Mutations in a minibinder against a MarR family regulator

The target was a MarR family transcriptional regulator from Acidimicrobiales.

Target sequence: MDDHSADDVDLSTSADIDRLRVALIRVSRRIRTQARGDFSPSQLAVLGTIINHEPLTNSEIAEREHVRASTTSKIVDTLERAGLVRRTPDPDDRRRVQISVTDDGQVYADEVRAAGRTWLARQLEALDAGDVAIIGAAVPALERLLIGEPD

Starting minibinder sequence: GFSRRKLRKALREVLKDVGIDDVSDEEFESKVDSLENDGPQDKQDLEDALYELLSDKDPDNPAEFNKYLKEKFETEEFSKLIQ

Folding the sequences together gives this model.
Amino acid sequence: MDDHSADDVDLSTSADIDRLRVALIRVSRRIRTQARGDFSPSQLAVLGTIINHEPLTNSEIAEREHVRASTTSKIVDTLERAGLVRRTPDPDDRRRVQISVTDDGQVYADEVRAAGRTWLARQLEALDAGDVAIIGAAVPALERLLIGEPD
Amino acid sequence: GFSRRKLRKALREVLKDVGIDDVSDEEFESKVDSLENDGPQDKQDLEDALYELLSDKDPDNPAEFNKYLKEKFETEEFSKLIQ
Repeated sequence: MDDHSADDVDLSTSADIDRLRVALIRVSRRIRTQARGDFSPSQLAVLGTIINHEPLTNSEIAEREHVRASTTSKIVDTLERAGLVRRTPDPDDRRRVQISVTDDGQVYADEVRAAGRTWLARQLEALDAGDVAIIGAAVPALERLLIGEPD
Repeated sequence: GFSRRKLRKALREVLKDVGIDDVSDEEFESKVDSLENDGPQDKQDLEDALYELLSDKDPDNPAEFNKYLKEKFETEEFSKLIQ
């Protein structure tokens, strides 16, 4: 039997749970890497963090990314030189510098997200309608996996 | 997928080619662990994993590293190394 349907996977076993883990990693990486070339994954991650939480200091970015402040400063330097972010003085403390995204940075981030979405749409178009329906039905359950944190 | 031995060979070849020589034995094996745990199943998976793992280590230009990886993975020599 060379069928790759969902009935070949029994998530009650460690081996099939690992297959799910690997499948999620592979798809996620392919989505992320559709915009490979101009910036490293770390640089794009920092850009995304700035977009989502701006304005941020270098230290706040470093904390969110779980990296050293010196590494973050180099990444921010690169993004600033490319025109994607800017450093501005904190209005409440002029010695403190805040980092925010530029219009060009937002456009670039939108293009990165669009590249991943376009790839995924093409892959879905190549699948049988049954597989697409199964994936679509699975989306809410996958989202619930992320919520499964009681307080 | 790829055996741990082939993952090690691929990582060492790429580090040598791009001139990254400040990786300790411990860091090297940790990177091999990361590749193995990700479970790449084909050449494109491995190429993407190496890009993500090493693009911050290639000091000057992610675009040139990306180009290098695409070209390296198209060579017959490298394909045989990881087959």

All structures and changes in binding described here were predicted by computation, and none was measured.

The first variant carried aspartate in place of Glu47, in the binder's third helix, and its modelled complex appeared more stable than the starting one. Glutamate had both rested against target Arg36 and formed a salt bridge with it. The shorter aspartate kept only the salt bridge, perhaps holding its charge in place with less flexibility to lose. This variant became the template, the design on which further mutations were made.

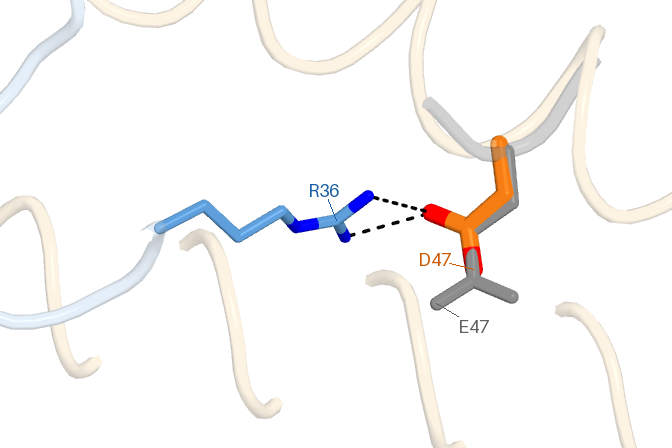
Aspartate (new, orange) in place of binder Glu47 (old, gray), with target Arg36 (blue). The close-ups each come from a single predicted structure, whose polar contacts are dashed; the text follows the consensus of the predictions, so the two can differ.

Glutamine in place of Lys6, together with glutamate in place of Asp47, was predicted to harm binding. Position 6, in the first helix, made no lasting contact with the target as either residue. Glutamate lay against target Arg36 again, undoing the previous mutation, which probably accounted for the loss. The template was kept.

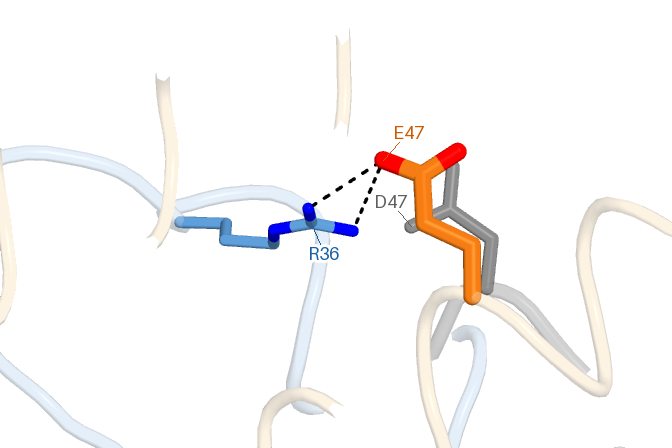
Glutamate in place of binder Asp47, with target Arg36.

Given threonine in place of Asp48, the binder was expected to bind far worse than the template. From the third helix, Asp48 had formed salt bridges with target Arg30 and Arg36, hydrogen-bonded to Thr33 and leaned on Arg29. The variant could not be placed reliably on the target, presumably because a neutral, branched side chain could not replace a carboxylate shared between arginines.

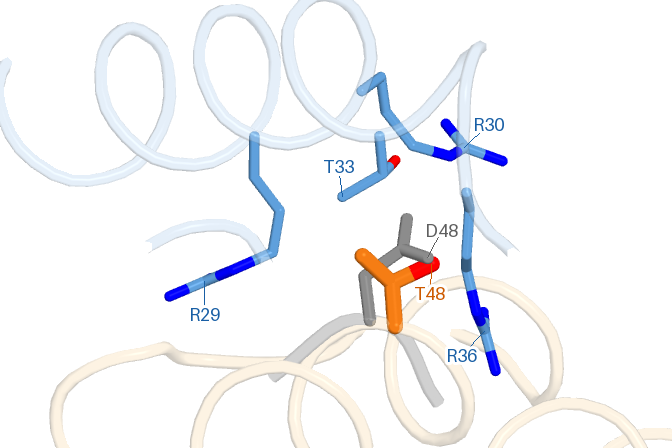
Threonine in place of binder Asp48, with target Arg29, Arg30, Thr33 and Arg36.

With phenylalanine in place of Lys31 and glutamate in place of Asp47, the modelled complex appeared less stable than the template's. Neither residue at position 31, in the second helix, engaged the target steadily. Glutamate once more added packing against target Arg36, a reminder that more contact need not mean better predicted binding. Asp47 stayed.

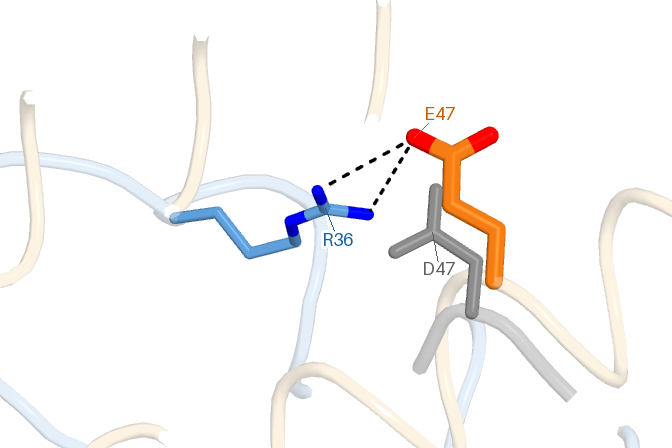
Glutamate in place of binder Asp47, beside target Arg36.

Arginine in place of Asp45 and serine in place of Asp48 were together predicted to be very harmful. Asp45, one helical turn from Asp48, had paired with target Arg26 and Arg30. No dependable binding arrangement emerged. Removing both acids and bringing a positive charge toward these arginines probably turned attraction into repulsion.

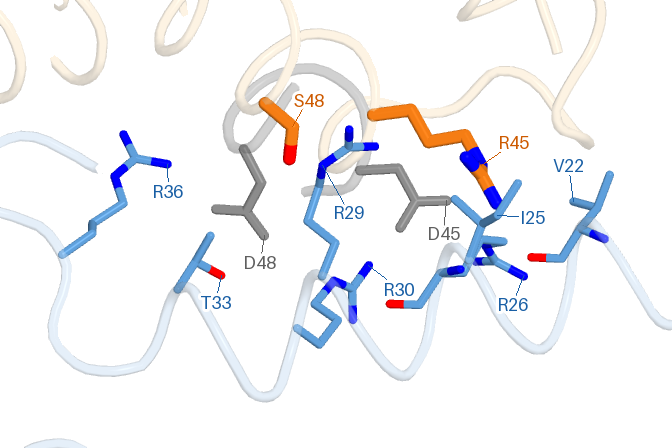
Arginine and serine in place of binder Asp45 and Asp48, overlaid on the template's pose, with target Arg26, Arg29, Arg30, Thr33 and Arg36.

A binder given valine in place of Asp38 and arginine in place of Asp56 was expected to bind much more weakly. Its Asp38, in the second helix, had formed a salt bridge with target Arg29, while its Asp56, in the third, had hydrogen-bonded to target Ser40. The variant's position on the target became uncertain, and the two mutations' effects could not be separated.

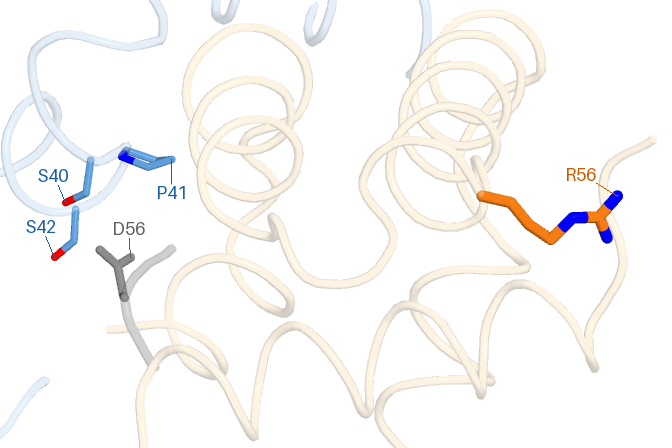
Arginine in place of binder Asp56, overlaid on the template's pose, with target Ser40, Pro41 and Ser42.

Carrying glutamine in place of Ala63, in the binder's fourth helix, the computed complex appeared about as stable as the template's. Both residues made the same backbone-to-backbone hydrogen bond with target Gly37. Such a bond needs no particular side chain, which may explain the tolerance. The template remained unchanged.

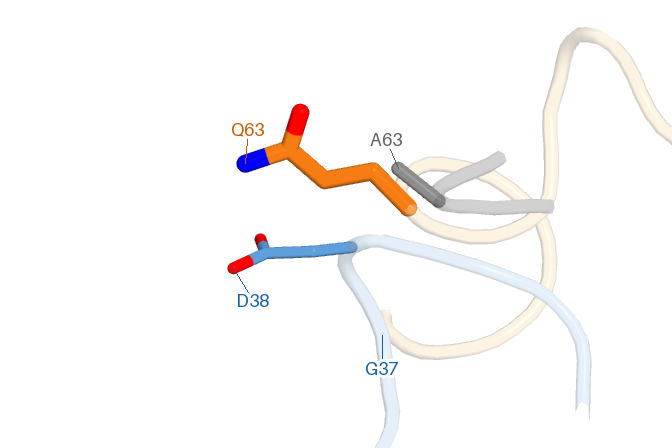
Glutamine in place of binder Ala63, with target Gly37 and Asp38.

For predicted binding, glutamate in place of Asn66 was very harmful. This fourth-helix asparagine had hydrogen-bonded to target Arg36. Glutamate still lay against target Arg36 and Gly37 but lacked that bond. An amide can donate a hydrogen bond and a carboxylate cannot, so specific bonding may have mattered more here than charge.

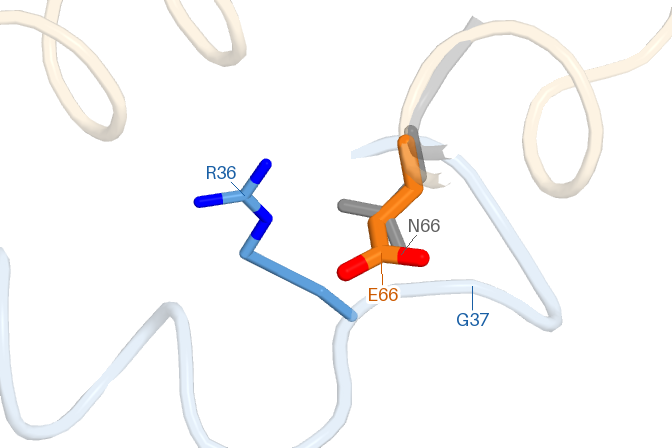
Glutamate in place of binder Asn66, with target Arg36 and Gly37.

With methionine in place of Tyr51 and glycine in place of Pro62, the binder was expected to bind far worse. Tyr51, in the third helix, had rested on target Arg36 and Pro41 and hydrogen-bonded to the backbone of Gly37 and Phe39. Binder Pro62, in the fourth helix, had touched target Phe39 and Ser40. No convincing complex was found, possibly because flexible residues had replaced rigid rings against the target's loop.

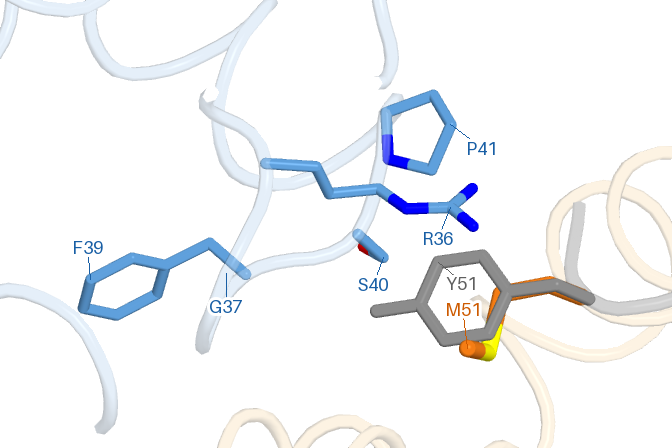
Methionine in place of binder Tyr51, with target Arg36, Gly37, Phe39, Ser40 and Pro41.

Carrying phenylalanine in place of Asn37 and leucine in place of Tyr51, the modelled complex appeared far less stable and had no well-defined arrangement. Asn37, in the second helix, had bonded through its backbone to target Arg21. Leucine lacked the ring and hydroxyl that tyrosine had offered the target's loop, but either mutation could have caused the loss.

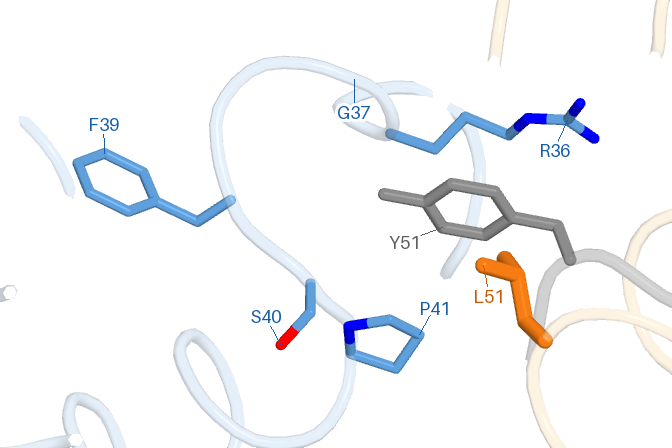
Leucine in place of binder Tyr51, overlaid on the template's pose, with target Arg36, Gly37, Phe39 and Pro41.

Tryptophan in place of Asn37, on its own, was predicted to damage binding severely, and left the binder without a reliable placement. The old hydrogen bond to target Arg21 had used the binder's backbone, so the contacts did not explain this result. Together with the phenylalanine variant, it suggested that bulky aromatic rings fitted poorly here.

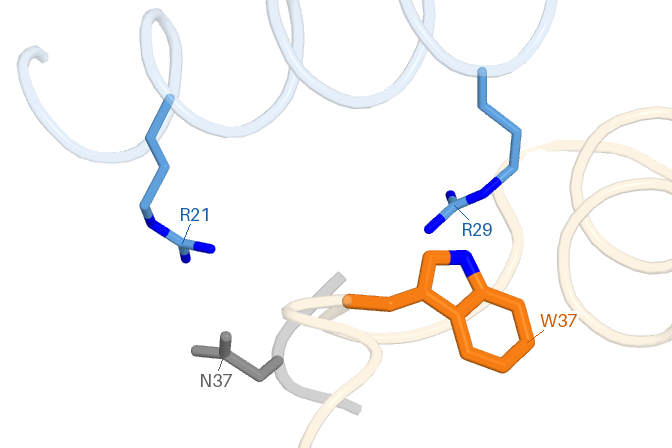
Tryptophan in place of binder Asn37, with target Arg21 and Arg29.

Given tryptophan in place of Tyr51 and glutamine in place of Ala63, the binder was expected to bind better. Tryptophan lay against target Arg36 and Gly37, giving up tyrosine's hydrogen bonds and its contact with Pro41. Gln63 kept the backbone bond to target Gly37 and added a hydrogen bond to the backbone of target Asp38. Since glutamine alone had changed little, the broader ring was the likelier source of the gain, although the two may have cooperated. Both entered the template.

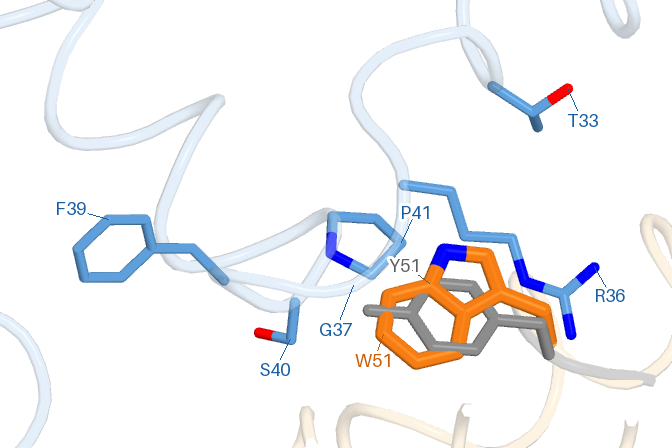
Tryptophan in place of binder Tyr51, with target Thr33, Arg36, Gly37, Phe39 and Pro41.

With leucine in place of Pro40 and valine in place of Pro62, the computed complex appeared more stable than the new template's. Leu40, in a binder loop, grazed target Arg29, where proline had made no steady contact. Position 62 shifted its packing from target Asp38 and Phe39 to Phe39 and Ser40. Meanwhile, binder Asp56 and Gln63 lost hydrogen bonds to the backbones of target Ser42 and Gly37, respectively. The contacts did not clearly explain the gain, and neither mutation could be credited alone. Both were carried forward.

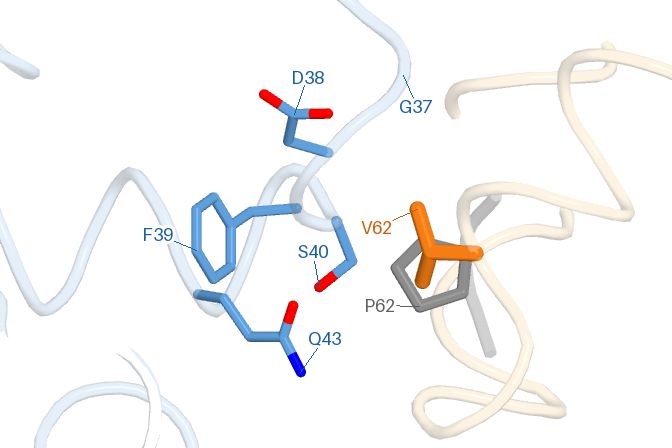
Valine in place of binder Pro62, with target Asp38, Phe39 and Ser40.

Alanine in place of Gln63 was essentially inconsequential for predicted binding. Either residue only brushed target Gly37 and Asp38. Binder Val62 gained contact with target Asp38, while the binder's own Asp38 lost its salt bridge to target Arg29 and Trp51 lost contact with target Gly37. The side chain at position 63 again seemed to matter little, and the template kept glutamine.

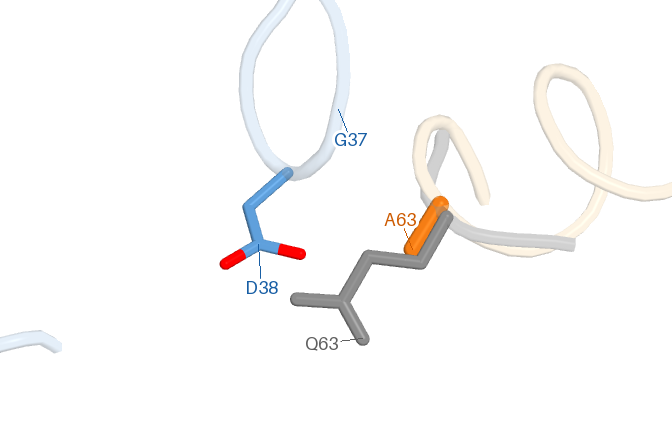
Alanine in place of binder Gln63, with target Gly37 and Asp38.

A binder given leucine in place of Asp56 was expected to bind worse. Aspartate had hydrogen-bonded to target Ser40 and Ser42, whereas leucine found no lasting partner. Binder Trp51 traded target Gly37 for Ser40, and Asn66 gained packing against target Arg36, but these changes apparently could not replace the polar bonds. Asp56 was retained.

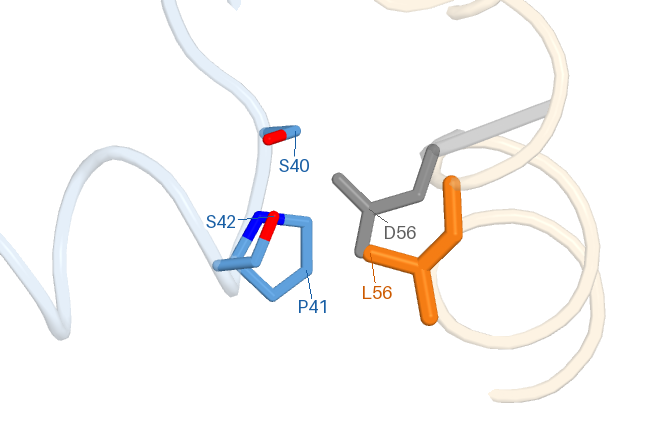
Leucine in place of binder Asp56, with target Ser40, Pro41 and Ser42.

Carrying serine in place of Asp42 and leucine in place of Trp51, the modelled complex appeared far less stable, with no trustworthy geometry. Asp42, in a binder loop, had formed salt bridges with target Arg26 and Arg30, and Trp51 had covered target Arg36 and Gly37. The missing charge, the missing ring or both may have been responsible.

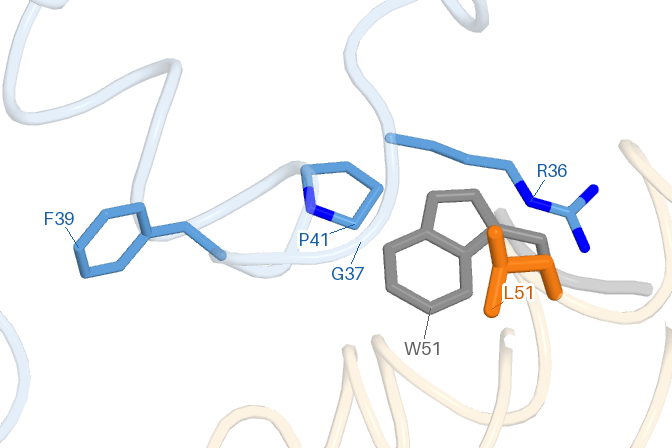
Leucine in place of binder Trp51, overlaid on the template's pose, with target Arg36, Gly37, Phe39 and Pro41.

Serine in place of Asp45, combined with leucine in place of Pro59, was very harmful to predicted binding and left the binder's placement unresolved. Asp45 had paired with target Arg26 and Arg30, whereas Pro59, in a loop, had scarcely reached target Gln43. The lost acid was the more plausible cause, though it was not tested alone.

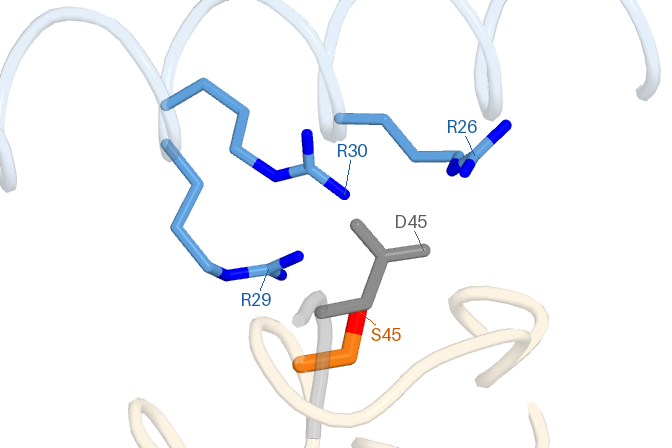
Serine in place of binder Asp45, overlaid on the template's pose, with target Arg26, Arg29 and Arg30.

Given alanine in place of Glu52 and aspartate in place of Pro59, the binder was expected to bind far worse. Glu52, in the third helix, had formed salt bridges with target Arg29 and Arg32 and lain against Arg32, Thr33 and Pro41. Alanine kept only the Pro41 contact, and Asp59 held no steady contact. The binder shifted, and its Asp38 lost the salt bridge to target Arg29, as did its Asp42 and Asp45 to target Arg30. Glu52 may therefore have helped align the wider network of charges.

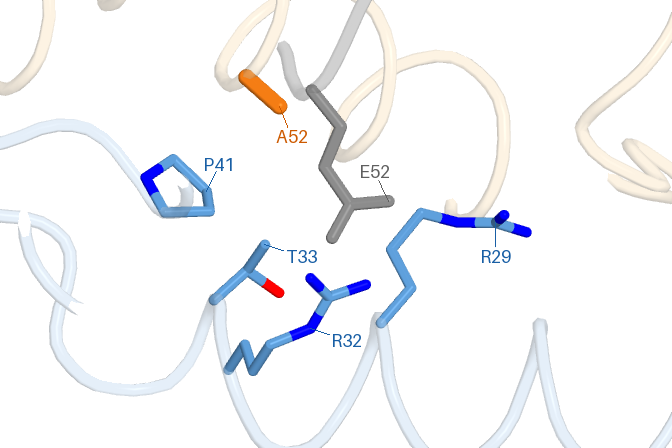
Alanine in place of binder Glu52, with target Arg29, Arg32, Thr33 and Pro41.

The best design was the template carrying Leu40, Asp47, Trp51, Val62 and Gln63. Its interface was modelled with confidence, and it was predicted to bind far better than the starting minibinder.

Final sequence: GFSRRKLRKALREVLKDVGIDDVSDEEFESKVDSLENDGLQDKQDLDDALWELLSDKDPDNVQEFNKYLKEKFETEEFSKLIQ

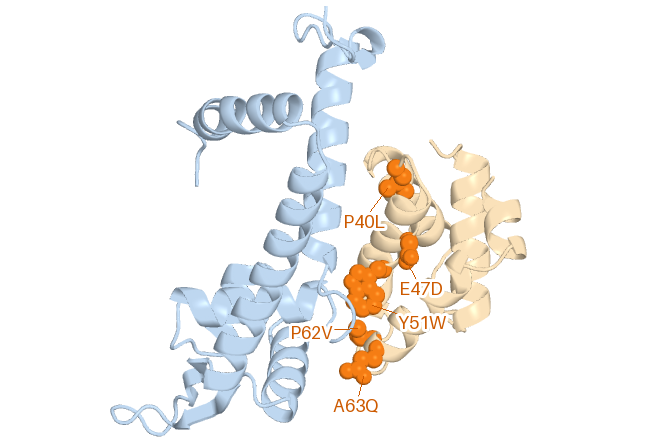
The final complex, with the target pale blue, the binder pale orange and the mutated side chains as orange spheres.

Overall, the predictions favored an acidic binder face against the target's arginines. Binder Asp38, Asp42, Asp45, Asp48 and Glu52 carried this network, with the most direct evidence for Asp48, and aspartate was preferred to glutamate at position 47. Against the target's loop from Arg36 to Ser40, they favored an aromatic ring at binder position 51, best of all tryptophan, a hydrogen-bonding asparagine at 66, and aspartate at 56 to meet the target's serines. Leu40 and Val62 were favored as a pair, while position 63 accepted either alanine or glutamine.

The predictions disfavored variants that neutralized or reversed the interface acids, put methionine or leucine at binder position 51, or placed a bulky aromatic residue at 37. They also disfavored glutamate at 66: even on this arginine-rich surface, an added negative charge did not make up for the asparagine it replaced.